Editing a minibinder against a DUF1801 domain-containing protein

Target, from Pseudomonadota: MMQMREILFQAANETPGVGNITECLKWGEPSYLPEKSGVGTTVRLAWKQKQPGRVSVFLHCQTNLVERIRGIYPDVFSFEGNRQLSVPVGAPLPEEELQHCFSMALTYHLRKKTG

Starting binder, 89 residues: GYHLSPEEKEEMYELIQPGVKEIKKHGSVILNPKKEDGTVVAQQEVRSAEEVIDFIIKNFPKLNGGDPKSIDQLENFMFERVDYHLPNQ

The site spans target loop residues W27, G28, T42, K48, K50, H60 and N82, strand residues K26, E29, R44 and R83, and helical C61 and Q62. All structures and outcomes here are computed by a predictive model and may not reflect real binding. Target residues are marked as such, and all others are the binder's. The starting design is the first lead.

Round 1 is Y84V, which on its own is predicted to strongly disfavor binding. Y84, in strand 3, rests against target W27, whereas the valine variant cannot be placed reliably. A small branched side chain probably covers too little of the tryptophan.

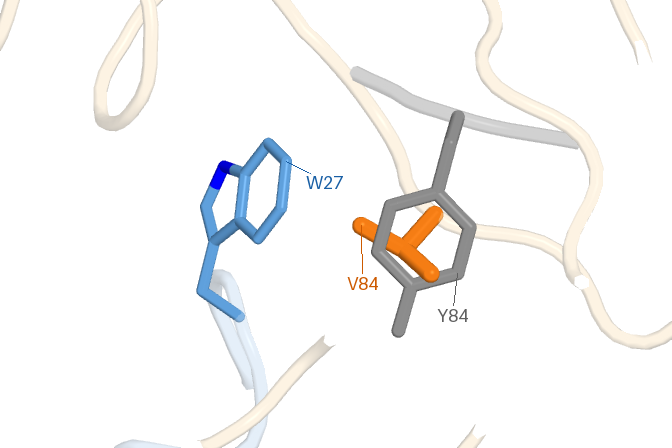
Y84V beside target W27, with the old side chain gray, the new one orange and target residues blue. In every panel, a dashed line is a polar contact in that particular model; the description keeps to bonds found in a majority of the models.

Round 2 pairs E14K with D83F, and the variant is expected to bind far more loosely. E14, in helix 1, has no steady target contact, while D83, in strand 3, forms a salt bridge with target K26. No dependable complex emerges. Losing that bridge is a plausible cause, but the edits are not separated.

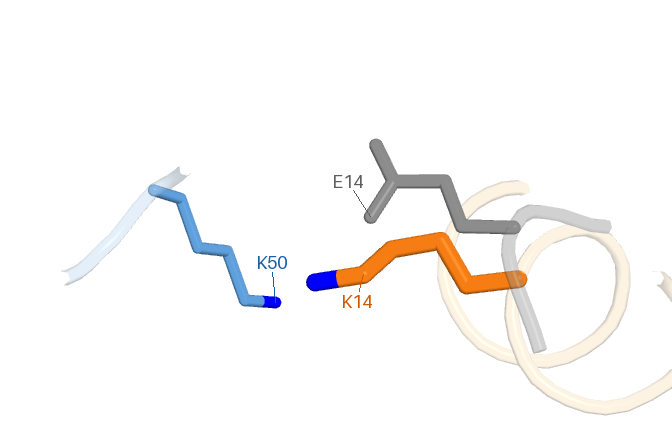
E14K near target K50, with the variant laid onto the earlier design's pose.

In round 3, D72E ties with the current lead on predicted affinity and is not kept. Either acid at this helix 3 position lies against target R83. N76 no longer leans on target H60 and E80 loses target T42, at no evident net cost.

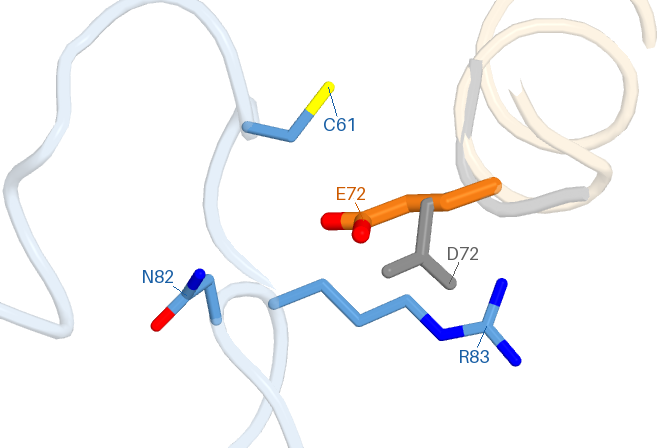
D72E with target C61, N82 and R83.

Carrying L31H in round 4, the binder is greatly impaired in modelled binding. L31, in strand 1, only grazes target W27, yet the histidine variant has no trustworthy placement. A polar ring may disturb the hydrophobic packing around the tryptophan.

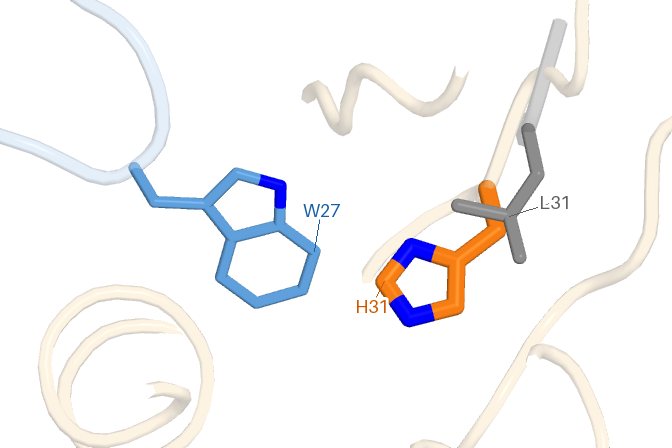
L31H beside target W27.

With P18L in round 5, computed binding comes out weaker than for the current lead. P18, in helix 1, sits against target W27, and with leucine the binding mode becomes uncertain. Proline's compact, rigid ring may fit where a longer side chain does not.

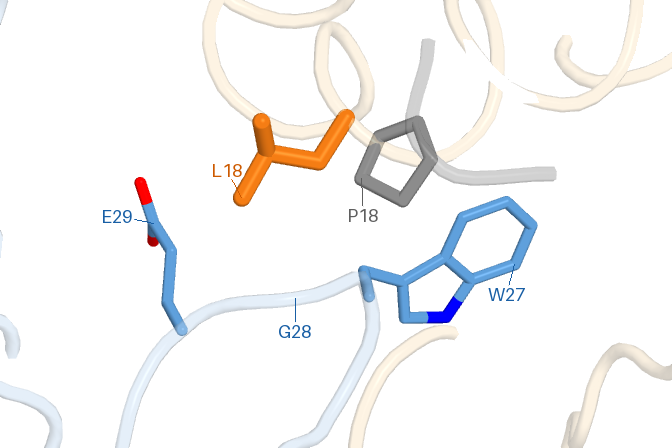
P18L with target W27, G28 and E29.

Round 6 makes L15N, and recognition of the target is predicted to improve. L15, in helix 1, only brushes target W27, E29 and K48. Asparagine hydrogen-bonds to target K48, and E14 gains a hydrogen bond to the backbone of target Q49. A polar group seems better suited to this charged edge. The variant becomes the current lead.

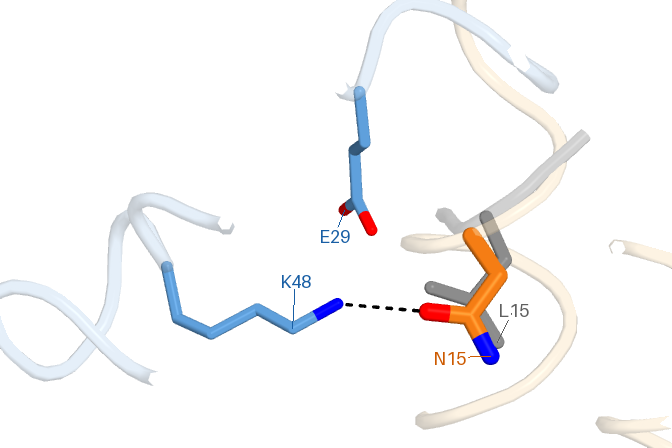
L15N with target E29 and K48.

In round 7, I16L and Y84I together are predicted to disfavor binding heavily. I16, in helix 1, and Y84 both touch target W27, and the variant finds no reliable pose. Both replacements are hydrophobic, so shape probably matters too. The result echoes Y84V, though I16L may share the blame.

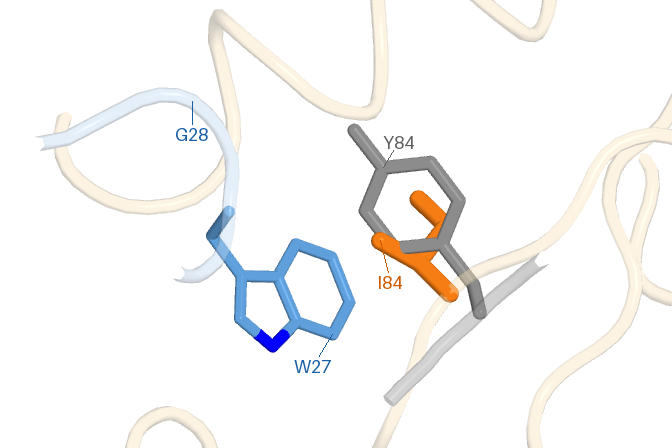
Y84I with target W27 and G28.

Round 8, M78G, gives a design expected to hold the target far more loosely. M78, in helix 3, meets target W27 through both packing and a backbone hydrogen bond. With glycine the complex is poorly defined, perhaps because it removes the side chain and loosens the helix.

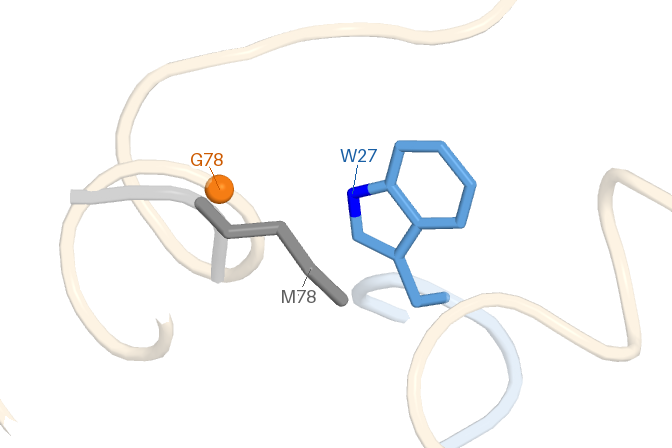
M78G near target W27, with the variant laid onto the earlier design's pose.

Round 9 combines Q73E and F79Y, both in helix 3, and wins on predicted affinity. Position 73 only skims target C61 before and after. Tyrosine keeps the phenylalanine's contacts with target K26, W27, E29 and R44 and adds a hydrogen bond to target K48. That bond is an appealing explanation, but neither edit is tested alone. Both enter the current lead.

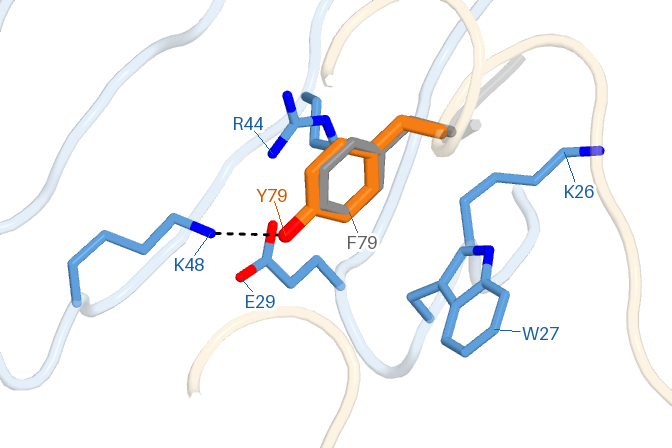
F79Y with target K26, W27, E29, R44 and K48.

Carrying I16R in round 10, the binder is severely impaired in computed binding. Isoleucine's contact with target W27 gives way to an unresolved complex. A long, charged side chain probably fits poorly in this hydrophobic cluster.

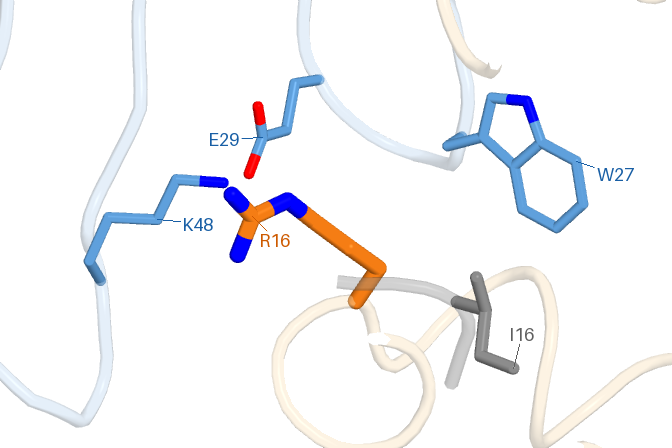
I16R near target W27, E29 and K48, with the variant laid onto the earlier design's pose.

With E7K and L31I in round 11, predicted binding comes out weaker. E7, in helix 1, lightly touches target K50, while K7 has no steady partner. L31 by now lies against target W27, as does its replacement. The charge reversal near a lysine or the altered branching could be responsible.

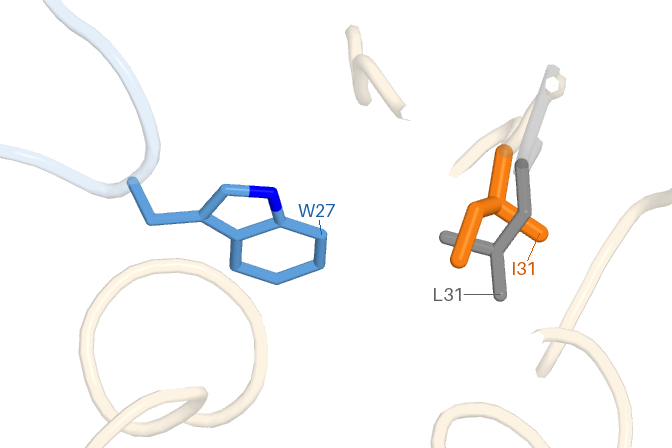
L31I beside target W27.

Round 12 makes D72S and D83Y, and modelled recognition deteriorates. Serine gives up the salt bridge that D72 now makes with target R83, and tyrosine trades the bridge to target K26 for a glancing touch. E75 also loses its bridge to target R83, and N76 its hydrogen bond to target H60. New contacts, E11 with target K50 and E36 with target Q62, apparently do not compensate. The lost charge pairs likely matter, though neither edit is isolated.

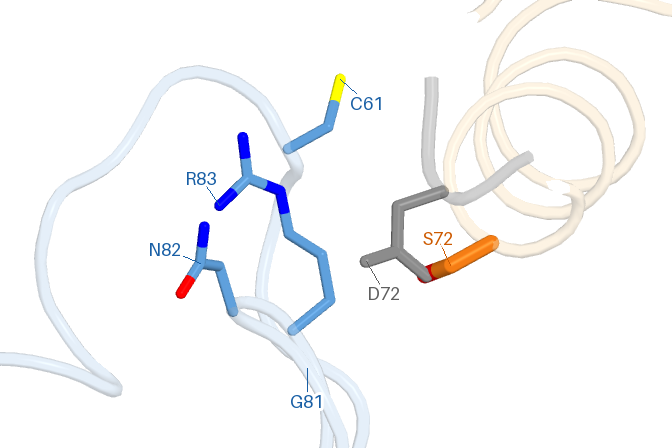
D72S with target C61, G81, N82 and R83.

Round 13 is K34Y, which by itself is predicted to disfavor binding. K34, in a loop, sits near the like charge of target K26, and tyrosine makes no steady target contact. Removing a repulsion would ordinarily help, so the contacts do not explain this result.

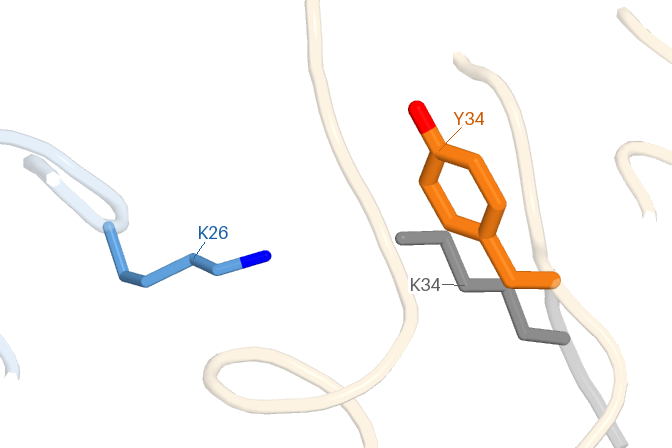
K34Y near target K26.

In round 14, the E80L binder is expected to grip the target more loosely. E80, in helix 3, touches and hydrogen-bonds to target T42. Leucine lies against target T42 and H60 but cannot make that bond, and N76 stops leaning on target H60. Nonpolar contact seems a poor substitute here.

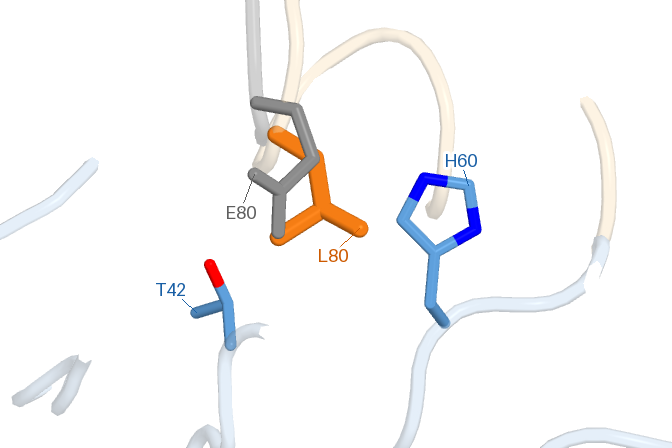
E80L with target T42 and H60.

Round 15, E14D, ties with the current lead on computed affinity and is set aside. A faint contact with target Q49 becomes a faint one with target K50. The charge is preserved, and length seems to matter little at this margin.

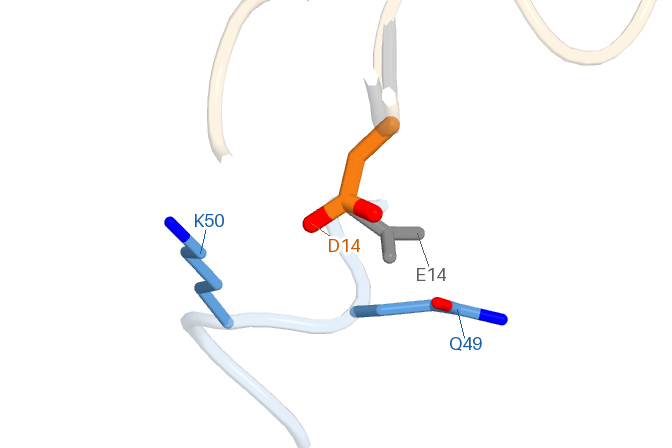
E14D with target Q49 and K50.

Carrying G19F in round 16, the binder is much impaired in predicted binding. G19, in helix 1, scarcely reaches target W27. Phenylalanine presses against it and D72 picks up target N82, but P18 loses target W27 and G28. The bulky ring appears to displace a useful neighbor.

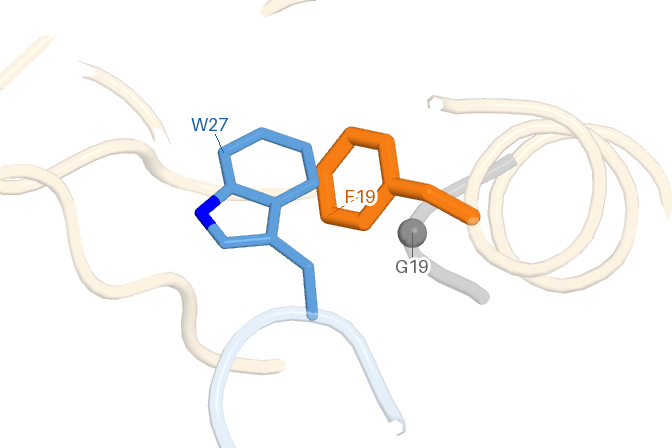
G19F beside target W27.

With N76Q in round 17, modelled binding comes out about equal, and the current lead stays. Both amides at this helix 3 position touch target H60 and C61. The hydrogen bond moves from target H60 to the backbone of target C61, and E80 loses its packing against target T42. It looks like an even trade.

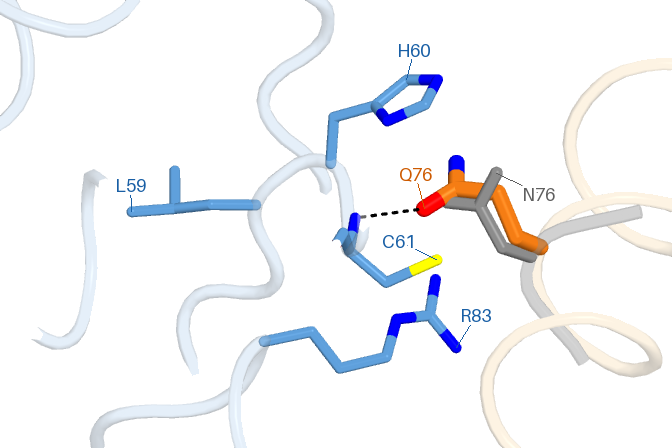
N76Q with target L59, H60, C61 and R83.

Round 18 makes E10D and M78I, and recognition is expected to deteriorate. Either acid at position 10, in helix 1, only skims target K50. Isoleucine retains both the packing and the backbone hydrogen bond with target W27. The contacts leave the loss unexplained, and it cannot be assigned to either edit.

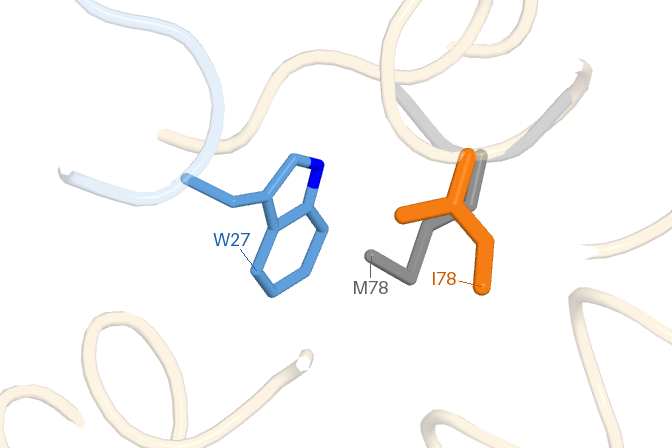
M78I beside target W27.

Round 19 is N76D, which on its own is predicted to favor binding. Aspartate still touches target H60, shifts its hydrogen bond to the backbone of target C61, and adds a salt bridge with target R83. D72 now touches target C61, while E80 loses its packing against target T42. Neutral glutamine made the same hydrogen-bond switch without benefit, which points to the charge as the useful part. The edit is kept.

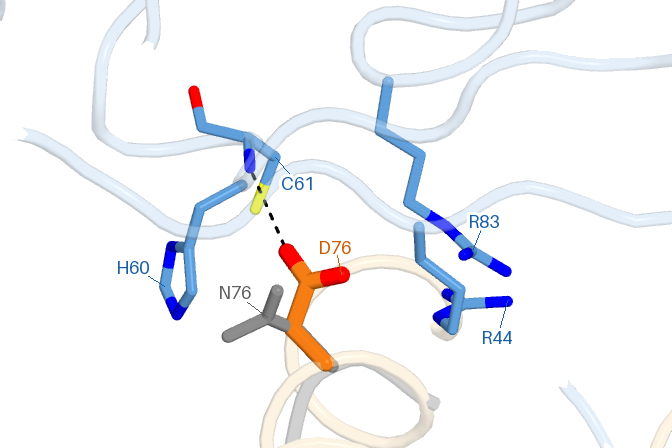
N76D with target R44, H60, C61 and R83.

The best design overall carries L15N, Q73E, N76D and F79Y. It has a confidently modelled interface and is predicted to bind far better than the start.

Final binder: GYHLSPEEKEEMYENIQPGVKEIKKHGSVILNPKKEDGTVVAQQEVRSAEEVIDFIIKNFPKLNGGDPKSIDELEDFMYERVDYHLPNQ

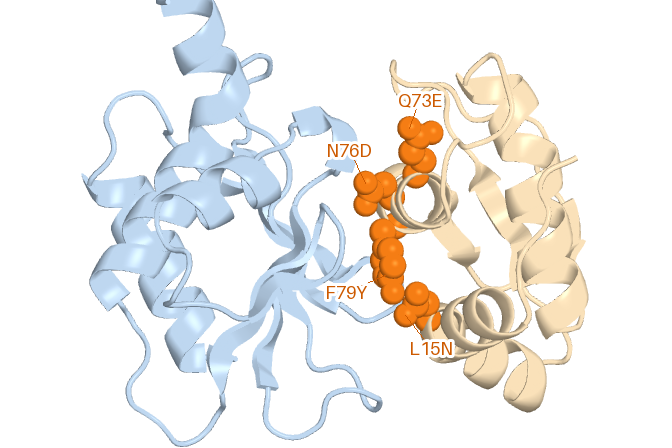
The final complex, with the target pale blue, the binder pale orange and side chains that differ from the start as orange spheres.

The predictions favor a closely fitted hydrophobic cradle for target W27, built from I16, P18, L31, V52, M78, Y79 and Y84, with backbone hydrogen bonds from M78 and V82. The best design keeps an aromatic ring at 84, proline at 18 and glycine at 19.

Around that cradle, the predictions favor polar partners. Acids at 72, 75 and 76 pair with target R83, and D83 pairs with target K26. N15 and Y79 hydrogen-bond to target K48, as E80 does to target T42. Acid length seems flexible at 14 and 72.

By the same predictions, the things to avoid are shrinking the side chains around target W27, putting polar or charged groups at 31 or 16, crowding position 19, and replacing the paired acids with uncharged residues. Even an apparent charge clash, like that of K34, is not necessarily worth removing.